# Side-chain swaps in a minibinder against an archaeal B box protein

The target, a B box-type domain-containing protein from a Thermoprotei archaeon: MECEICGNSVKVVNVCKICGRVVCSYDFNKSKNICLACEMALCEICGTYLSIGYCKKCERLICEDCSVKVGAEYICRECMRYDHEKR

The starting 85-residue minibinder: PPNDIKKKSKKEQFQILKKQAKKLAEDDPELKKLVDEFIDAAENEVEKAADKLKKMKKAAEEHPDDKDYKIAASILLVMLRLVRN

A model of the two together, with the target as the first chain:
């Protein structure tokens, strides 16, 4: 089988829970059952869902659940709390 | 041993995501066009890449039943951060 990330021929394959790609163990996160590409795209606040944008304040990748939309921009829940505390 | 993404260069991370986005879109001509246009912009005219991502995100809203569009949008979002940072 050929790894869909690195292209190497491998005997042991893993299937990404999010995108369904078949990848070698070198390009797979066994704790989350996701491939390297999907792991790179996860929300940096919760680590669970795919990101939909950047936080305007900290530039972290954030998912719908961890973001507040302010006009055309997103602010993460952690930066919203910080702004509120900083009156 | 698992691959540590943090040890890969930004160029290597970008190429990984590029391969994944192209593979994800290979069977859907509309998705493929959106992905290919973003990649071309990200590699050649970075300031236009954000507009191409906007088009990708709009397409994902228009295809709520096709998870590949949201996955592609998230992959392209990371690619944009890599080329801007």
């Amino acid at each position: 089988m050929e790894c869909e990330i690195c292209g190497n021929s491998v005997k042991v394959v893993n299937v990404c829970k999010i995108c369904g790609r078949v990848v070698c163990s070198y390009d797979f996160n066994k704790s989350k059952n996701i491939c390297l590409a999907c792991e790179m795209a996860l929300c940096e606040i919760c680590g669970t869902y795919l990101s939909i944008g950047y936080c305007k304040k900290c530039e972290r990748l954030i998912c719908e659940d961890c973001s507040v939309k302010v006009g055309a921009e997103y602010i993460c829940r952690e930066c919203m709390r910080y702004d509120h505390e900083k009156r | 041993p698992p691959n540590d993404i943090k040890k890969k260069s930004k160029k290597e991370q970008f190429q990984i995501l590029k391969k994944q986005a192209k593979k994800l879109a290979e069977d859907d001509p509309e998705l493929k066009k959106l992905v290919d246009e973003f990649i071309d912009a990200a590699e050649n005219e970075v300031e236009k890449a954000a507009d191409k991502l906007k088009k990708m995100k709009k397409a994902a809203e228009e295809h709520p039943d096709d998870k590949d569009y949201k996955i592609a949008a998230s992959i392209l979002l990371v690619m944009l951060r890599l080329v801007r940072n």

The target site combines nonpolar residues, including I5, I18, L36, A37, M40, L50 and L61, with aromatic Y54 and charged E4 and R21. The binder meets it mainly through helices 1 and 4 and an N-terminal loop.

All structures and changes in binding here are predictions, not measurements. Each trial is compared with the parent sequence, the best design so far, which changes only when swaps are kept.

## Trial 1: N3M and S74M

Binder loop residue N3 hydrogen-bonds to target Y26 and D27, while S74 in helix 4 touches target L50 and bonds to the S51 backbone. What if both become methionine?

Predicted affinity is lower. No reliable binding pose emerges, so neither swap can be singled out.

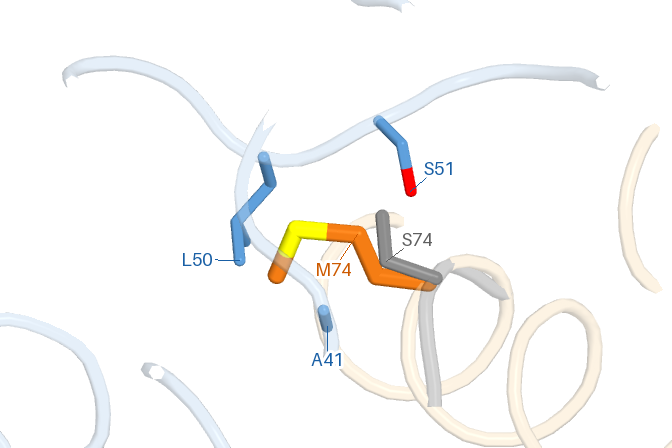
S74M overlaid on the parent's pose near target L50 and S51, with the old side chain gray, the new orange and target residues blue. Here and below, any dashes link polar atoms that lie close in one sampled model; some don't hold up in repeat predictions, and the text doesn't count them.

## Trial 2: K57R

In binder helix 3, K57 hydrogen-bonds to the backbone of target I52. How does arginine compare?

The swap is predicted to be harmless but brings no gain. Arginine makes the same bond, so either donor seems adequate.

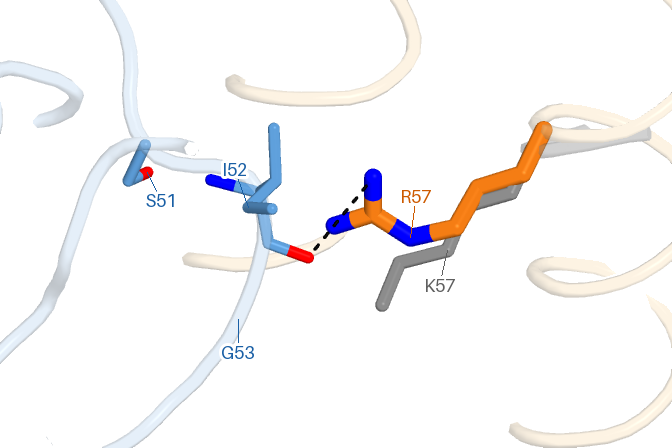
K57R beside target S51, I52 and G53.

## Trial 3: R81Q

Binder R81, in helix 4, forms a salt bridge with target E44, hydrogen-bonds to Y54 and E59, and lies against Y54 and L61. What does glutamine do here?

Predicted affinity is about the same. Q81 retains the Y54 and E59 contacts without the salt bridge, suggesting that the charge is dispensable.

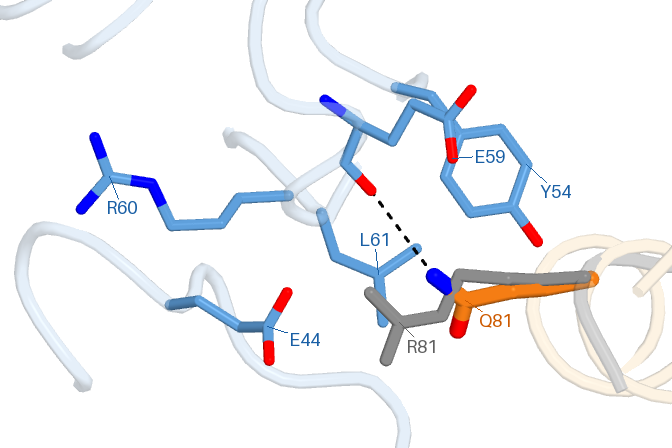
R81Q among target E44, Y54, E59 and L61.

## Trial 4: Q20D

Binder Q20, in helix 1, hydrogen-bonds to target R21 and touches A37. What follows from a negative charge?

The swap is computed to be neutral. D20 touches target I5 and A37 and forms a salt bridge with R21, whose benefit may be offset by stripping water from the carboxylate.

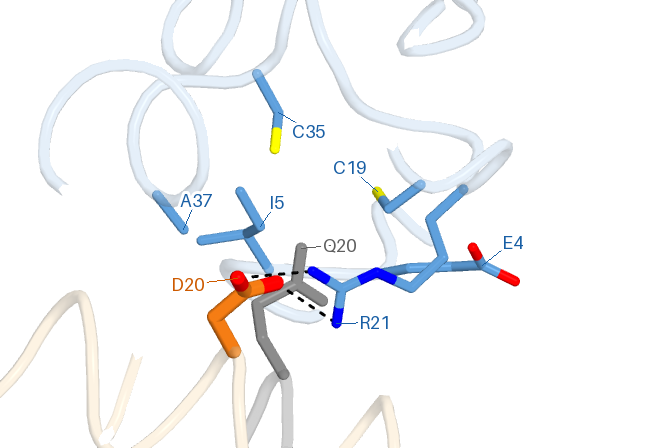
Q20D near target I5, R21 and A37.

## Trial 5: S74L

Binder S74 sits against target L50 and bonds to the S51 backbone. How does leucine fare?

It is predicted to be harmful, and the binder's placement becomes uncertain. Leucine is bulkier and lacks a hydroxyl, so this position probably needs something small or able to make serine's bond.

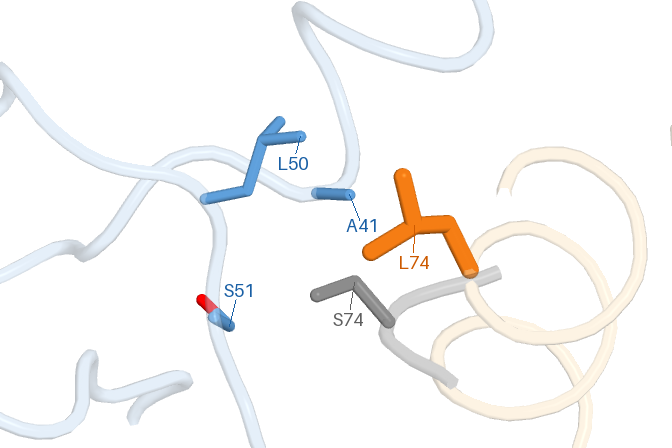
S74L near target A41, L50 and S51.

## Trial 6: S74Y and R81L

Binder S74 meets target L50 and S51, and binder R81 reaches target E44, Y54, E59 and L61. What happens with tyrosine and leucine, respectively?

Predicted affinity is far lower, with no dependable pose. Crowding at position 74 would fit all the larger residues tried there, though R81L may contribute.

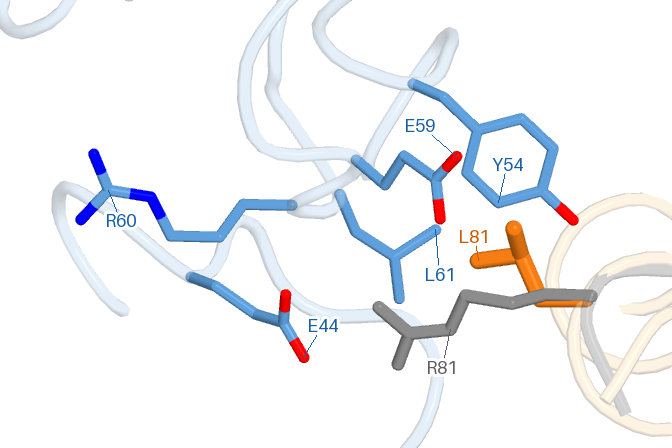
R81L overlaid on the parent's pose near target E44, Y54 and L61.

## Trial 7: K19R and D68Y

Binder K19, in helix 1, grazes target I5 and C6, while D68 in helix 4 has no lasting contact. What do arginine and tyrosine change?

The pair is predicted to be helpful and is kept. R19 rests on target I5 and C6 and hydrogen-bonds to the I5 backbone; Y68 bonds to the backbone of target C19. Either longer side chain could explain the gain, which comes despite binder N3 losing its backbone bond to target Y26.

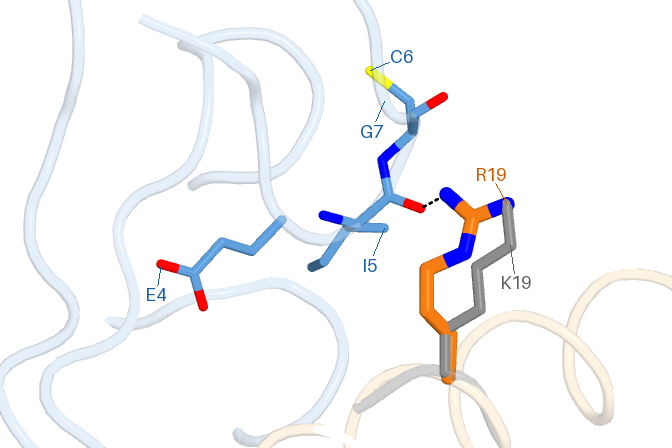
K19R beside target I5 and C6.

## Trial 8: Q20M

Binder Q20 now lies against target I5, R21 and A37. What if it becomes methionine?

Predicted affinity is much higher, and M20 joins the parent sequence. It retains those neighbors and adds target C19. A flexible nonpolar chain probably suits this largely greasy patch better than an amide, even though binder K23 and Y68 lose hydrogen bonds.

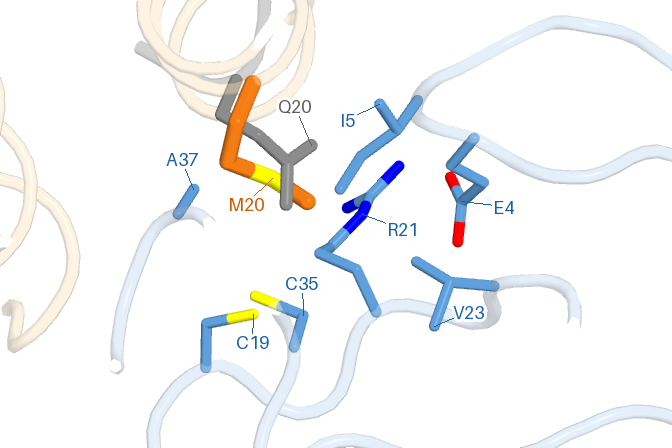
Q20M among target I5, C19, R21 and A37.

## Trial 9: F14M and R81H

Binder F14, in helix 1, has no stable target partner, while R81 still engages target E44, Y54, E59 and L61. How do methionine and histidine compare?

Together they are computed to be favorable, and both carry forward. M14 stays off the target, H81 touches only target Y54, and binder K67 gains a bond to the backbone of target I18. These contacts do not readily explain the gain.

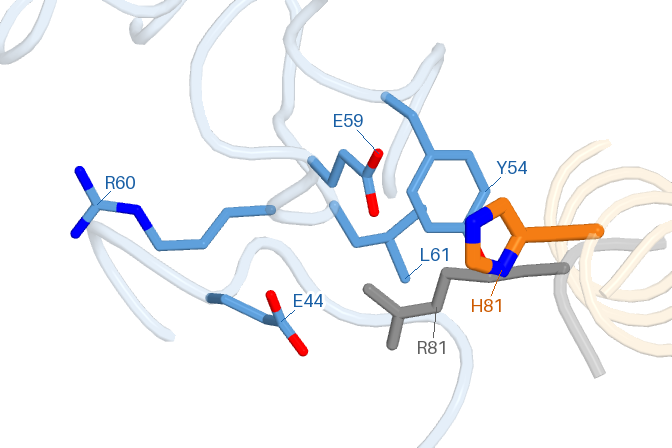
R81H near target E44, Y54 and L61.

## Trial 10: M20R and K23F

In binder helix 1, M20 nestles among target I5, C19, R21 and A37, and K23 touches target E4. What comes of arginine and phenylalanine?

The pair is predicted to be very harmful. F23 still touches target E4, while R20 forms a salt bridge with it but sits near positive R21. Repulsion and charge in a nonpolar patch are plausible causes, though neither swap is tested alone.

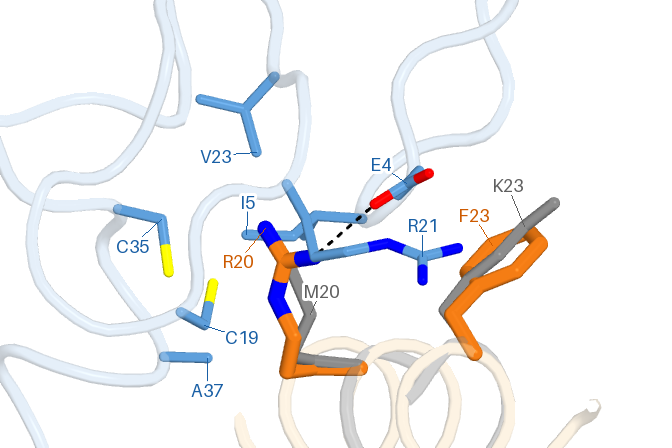
M20R and K23F near target E4, I5 and R21.

## Trial 11: E26G

Binder E26, in helix 1, pairs with target R21 but lies near the like-charged E4. What is the effect of glycine?

It is computed to be unfavorable. G26 makes no persistent contact; losing the salt bridge and loosening the helix may outweigh any relief from repulsion.

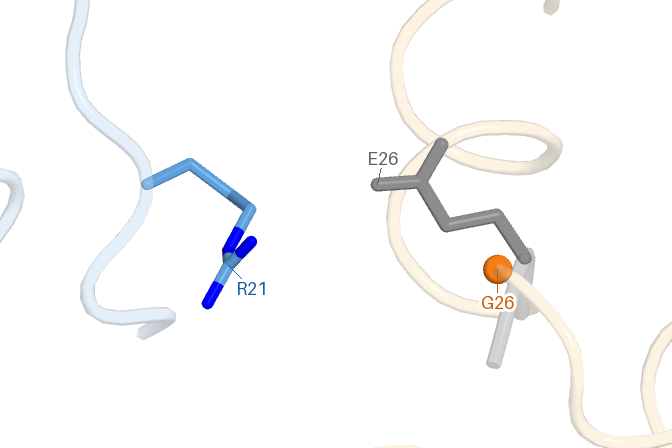
E26G beside target R21.

## Trial 12: L24F and K67R

Binder L24, in helix 1, leans on target R21, and K67 in helix 4 bonds to the backbone of target I18. What if they become phenylalanine and arginine?

Predicted affinity is lower. Both retain their partners and reach target C19, but binder M20 loses it, so the added bulk may disturb existing packing.

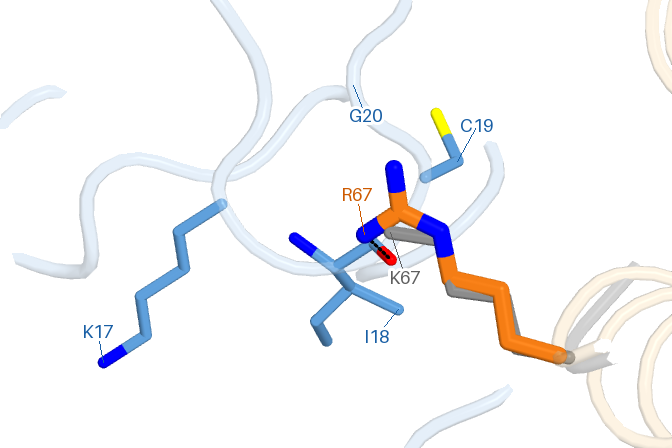
K67R near target I18 and C19.

## Trial 13: K67P and H81R

Binder K67 bonds to target I18, and binder H81 touches target Y54. How does proline at 67 fare with arginine restored at 81?

The combination is predicted to be harmful. R81 regains its salt bridge with target E44, while P67 loses contact. Proline may also strain helix 4, but the swaps' effects cannot be separated.

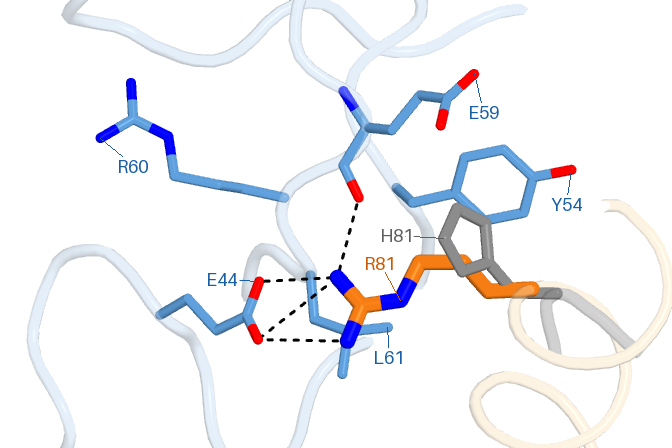
H81R among target E44, Y54, E59 and L61.

## Trial 14: I71K and V78A

On binder helix 4, I71 covers target I18, C19 and L50, and V78 meets target L61. What do lysine and alanine do?

They are computed to be unfavorable. K71 has the same neighbors, and A78 touches target A41 instead of L61. Charge against nonpolar surface, reduced packing or both could be responsible.

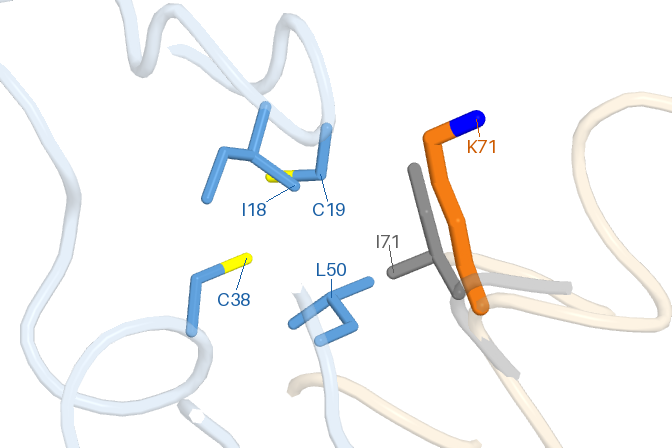
I71K against target I18, C19 and L50.

## Trial 15: K23R

Binder K23 rests against target E4. Does arginine make a difference?

Predicted affinity is essentially unchanged, so lysine stays. R23 gains a salt bridge with target E4 but approaches R21, and attraction and repulsion may cancel.

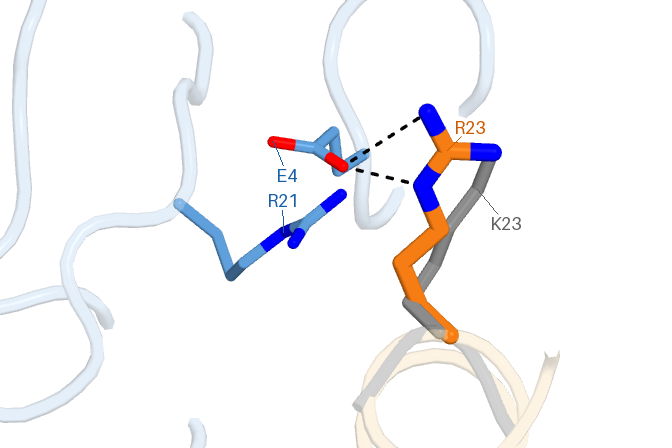
K23R near target E4 and R21.

## Trial 16: I16K and I71D

Binder I16, in helix 1, contacts target I5, L36, A37 and M40; binder I71 contacts target I18, C19 and L50. What if both become charged?

Predicted affinity is far lower, and the pose shifts. K16 holds on to target I5 and pairs with D27, while D71 merely brushes target R21. The salt bridge apparently cannot replace hydrophobic packing on both helices.

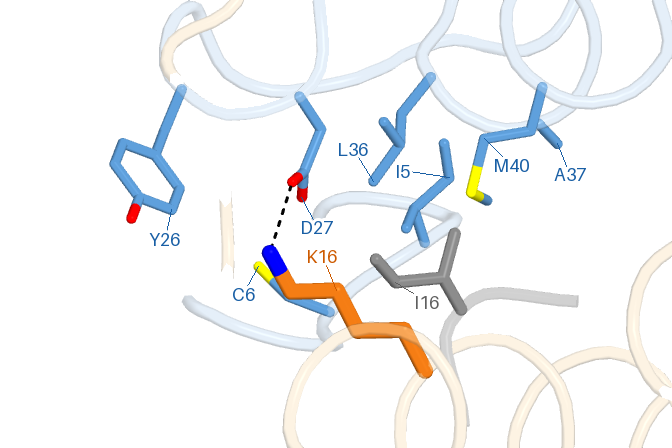
I16K near target I5, D27, L36 and M40.

## Trial 17: K70Q and I75E

In binder helix 4, K70 skims target L50, and I75 lightly contacts target A37 and A41. How do glutamine and glutamate fare?

The pair is computed to be strongly unfavorable. Q70 remains peripheral, while E75 forms a salt bridge with target R21 and binder I16 loses target A37. Partly burying a carboxylate may be costly, though K70Q could contribute.

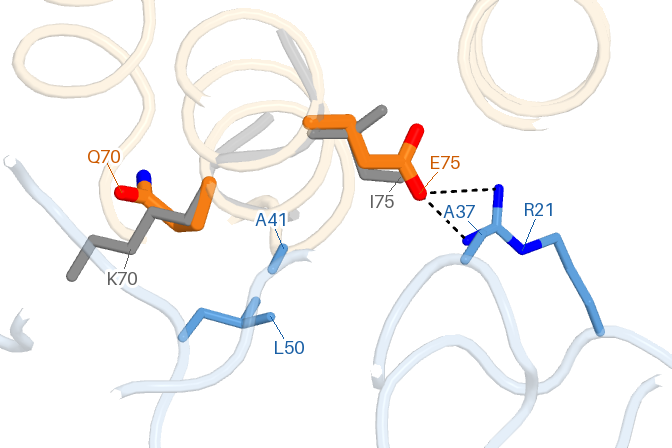
I75E and K70Q near target R21, A37, A41 and L50.

## Trial 18: K8P and I71P

Binder loop residue K8 just reaches target L36, and binder I71 sits on target I18, C19 and L50. What does proline at both positions do?

The swaps are predicted to be harmful. P8 has no regular contact and P71 loses target I18. Reduced packing or a distorted backbone could account for this.

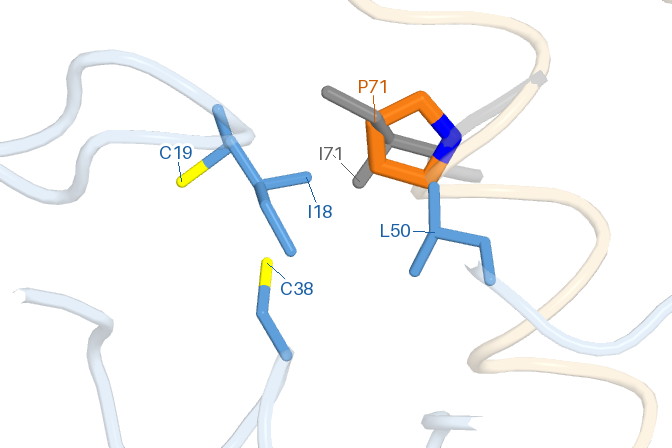
I71P beside target I18, C19 and L50.

## The resulting design

The best design carries F14M, K19R, Q20M, D68Y and R81H, and its predicted affinity is far higher than at the start.

Its sequence: PPNDIKKKSKKEQMQILKRMAKKLAEDDPELKKLVDEFIDAAENEVEKAADKLKKMKKAAEEHPDDKYYKIAASILLVMLHLVRN

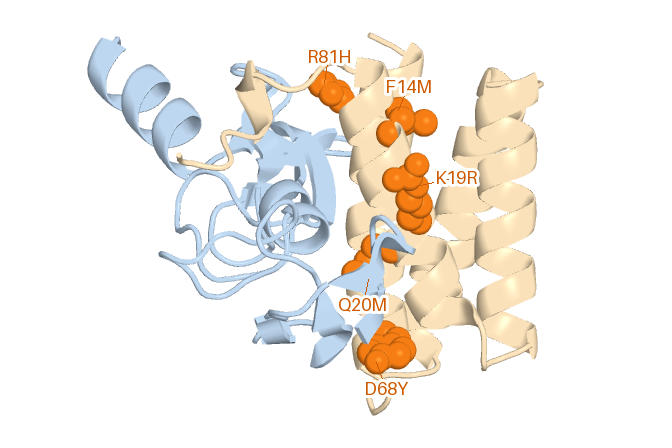
The final complex, with the target pale blue, the binder pale orange and changed side chains as orange spheres.

## What this target wants

The predictions favor a nonpolar center. Binder I16, L17 and M20 cover the patch around target I5, A37 and M40, with methionine at 20 the clearest individual gain. Binder I71, L77 and V78 cover target I18, L50, Y54 and L61, although L17 and L77 are untested.

Around this center, they favor small S74, acidic E26 facing target R21, and hydrogen-bond donors at binder positions 57 and 67. Binder R19 with Y68, and M14 with H81, are supported only as pairs. Positions 23 and 57 accept lysine or arginine, and 81 needs no salt bridge.

The predictions disfavor bulk at binder position 74 and glycine at 26. Paired swaps also caution against charge at 16, 20, 71 or 75, proline in helix 4, and enlarging 24 and 67 together. A new salt bridge appears to be a poor trade for nonpolar packing.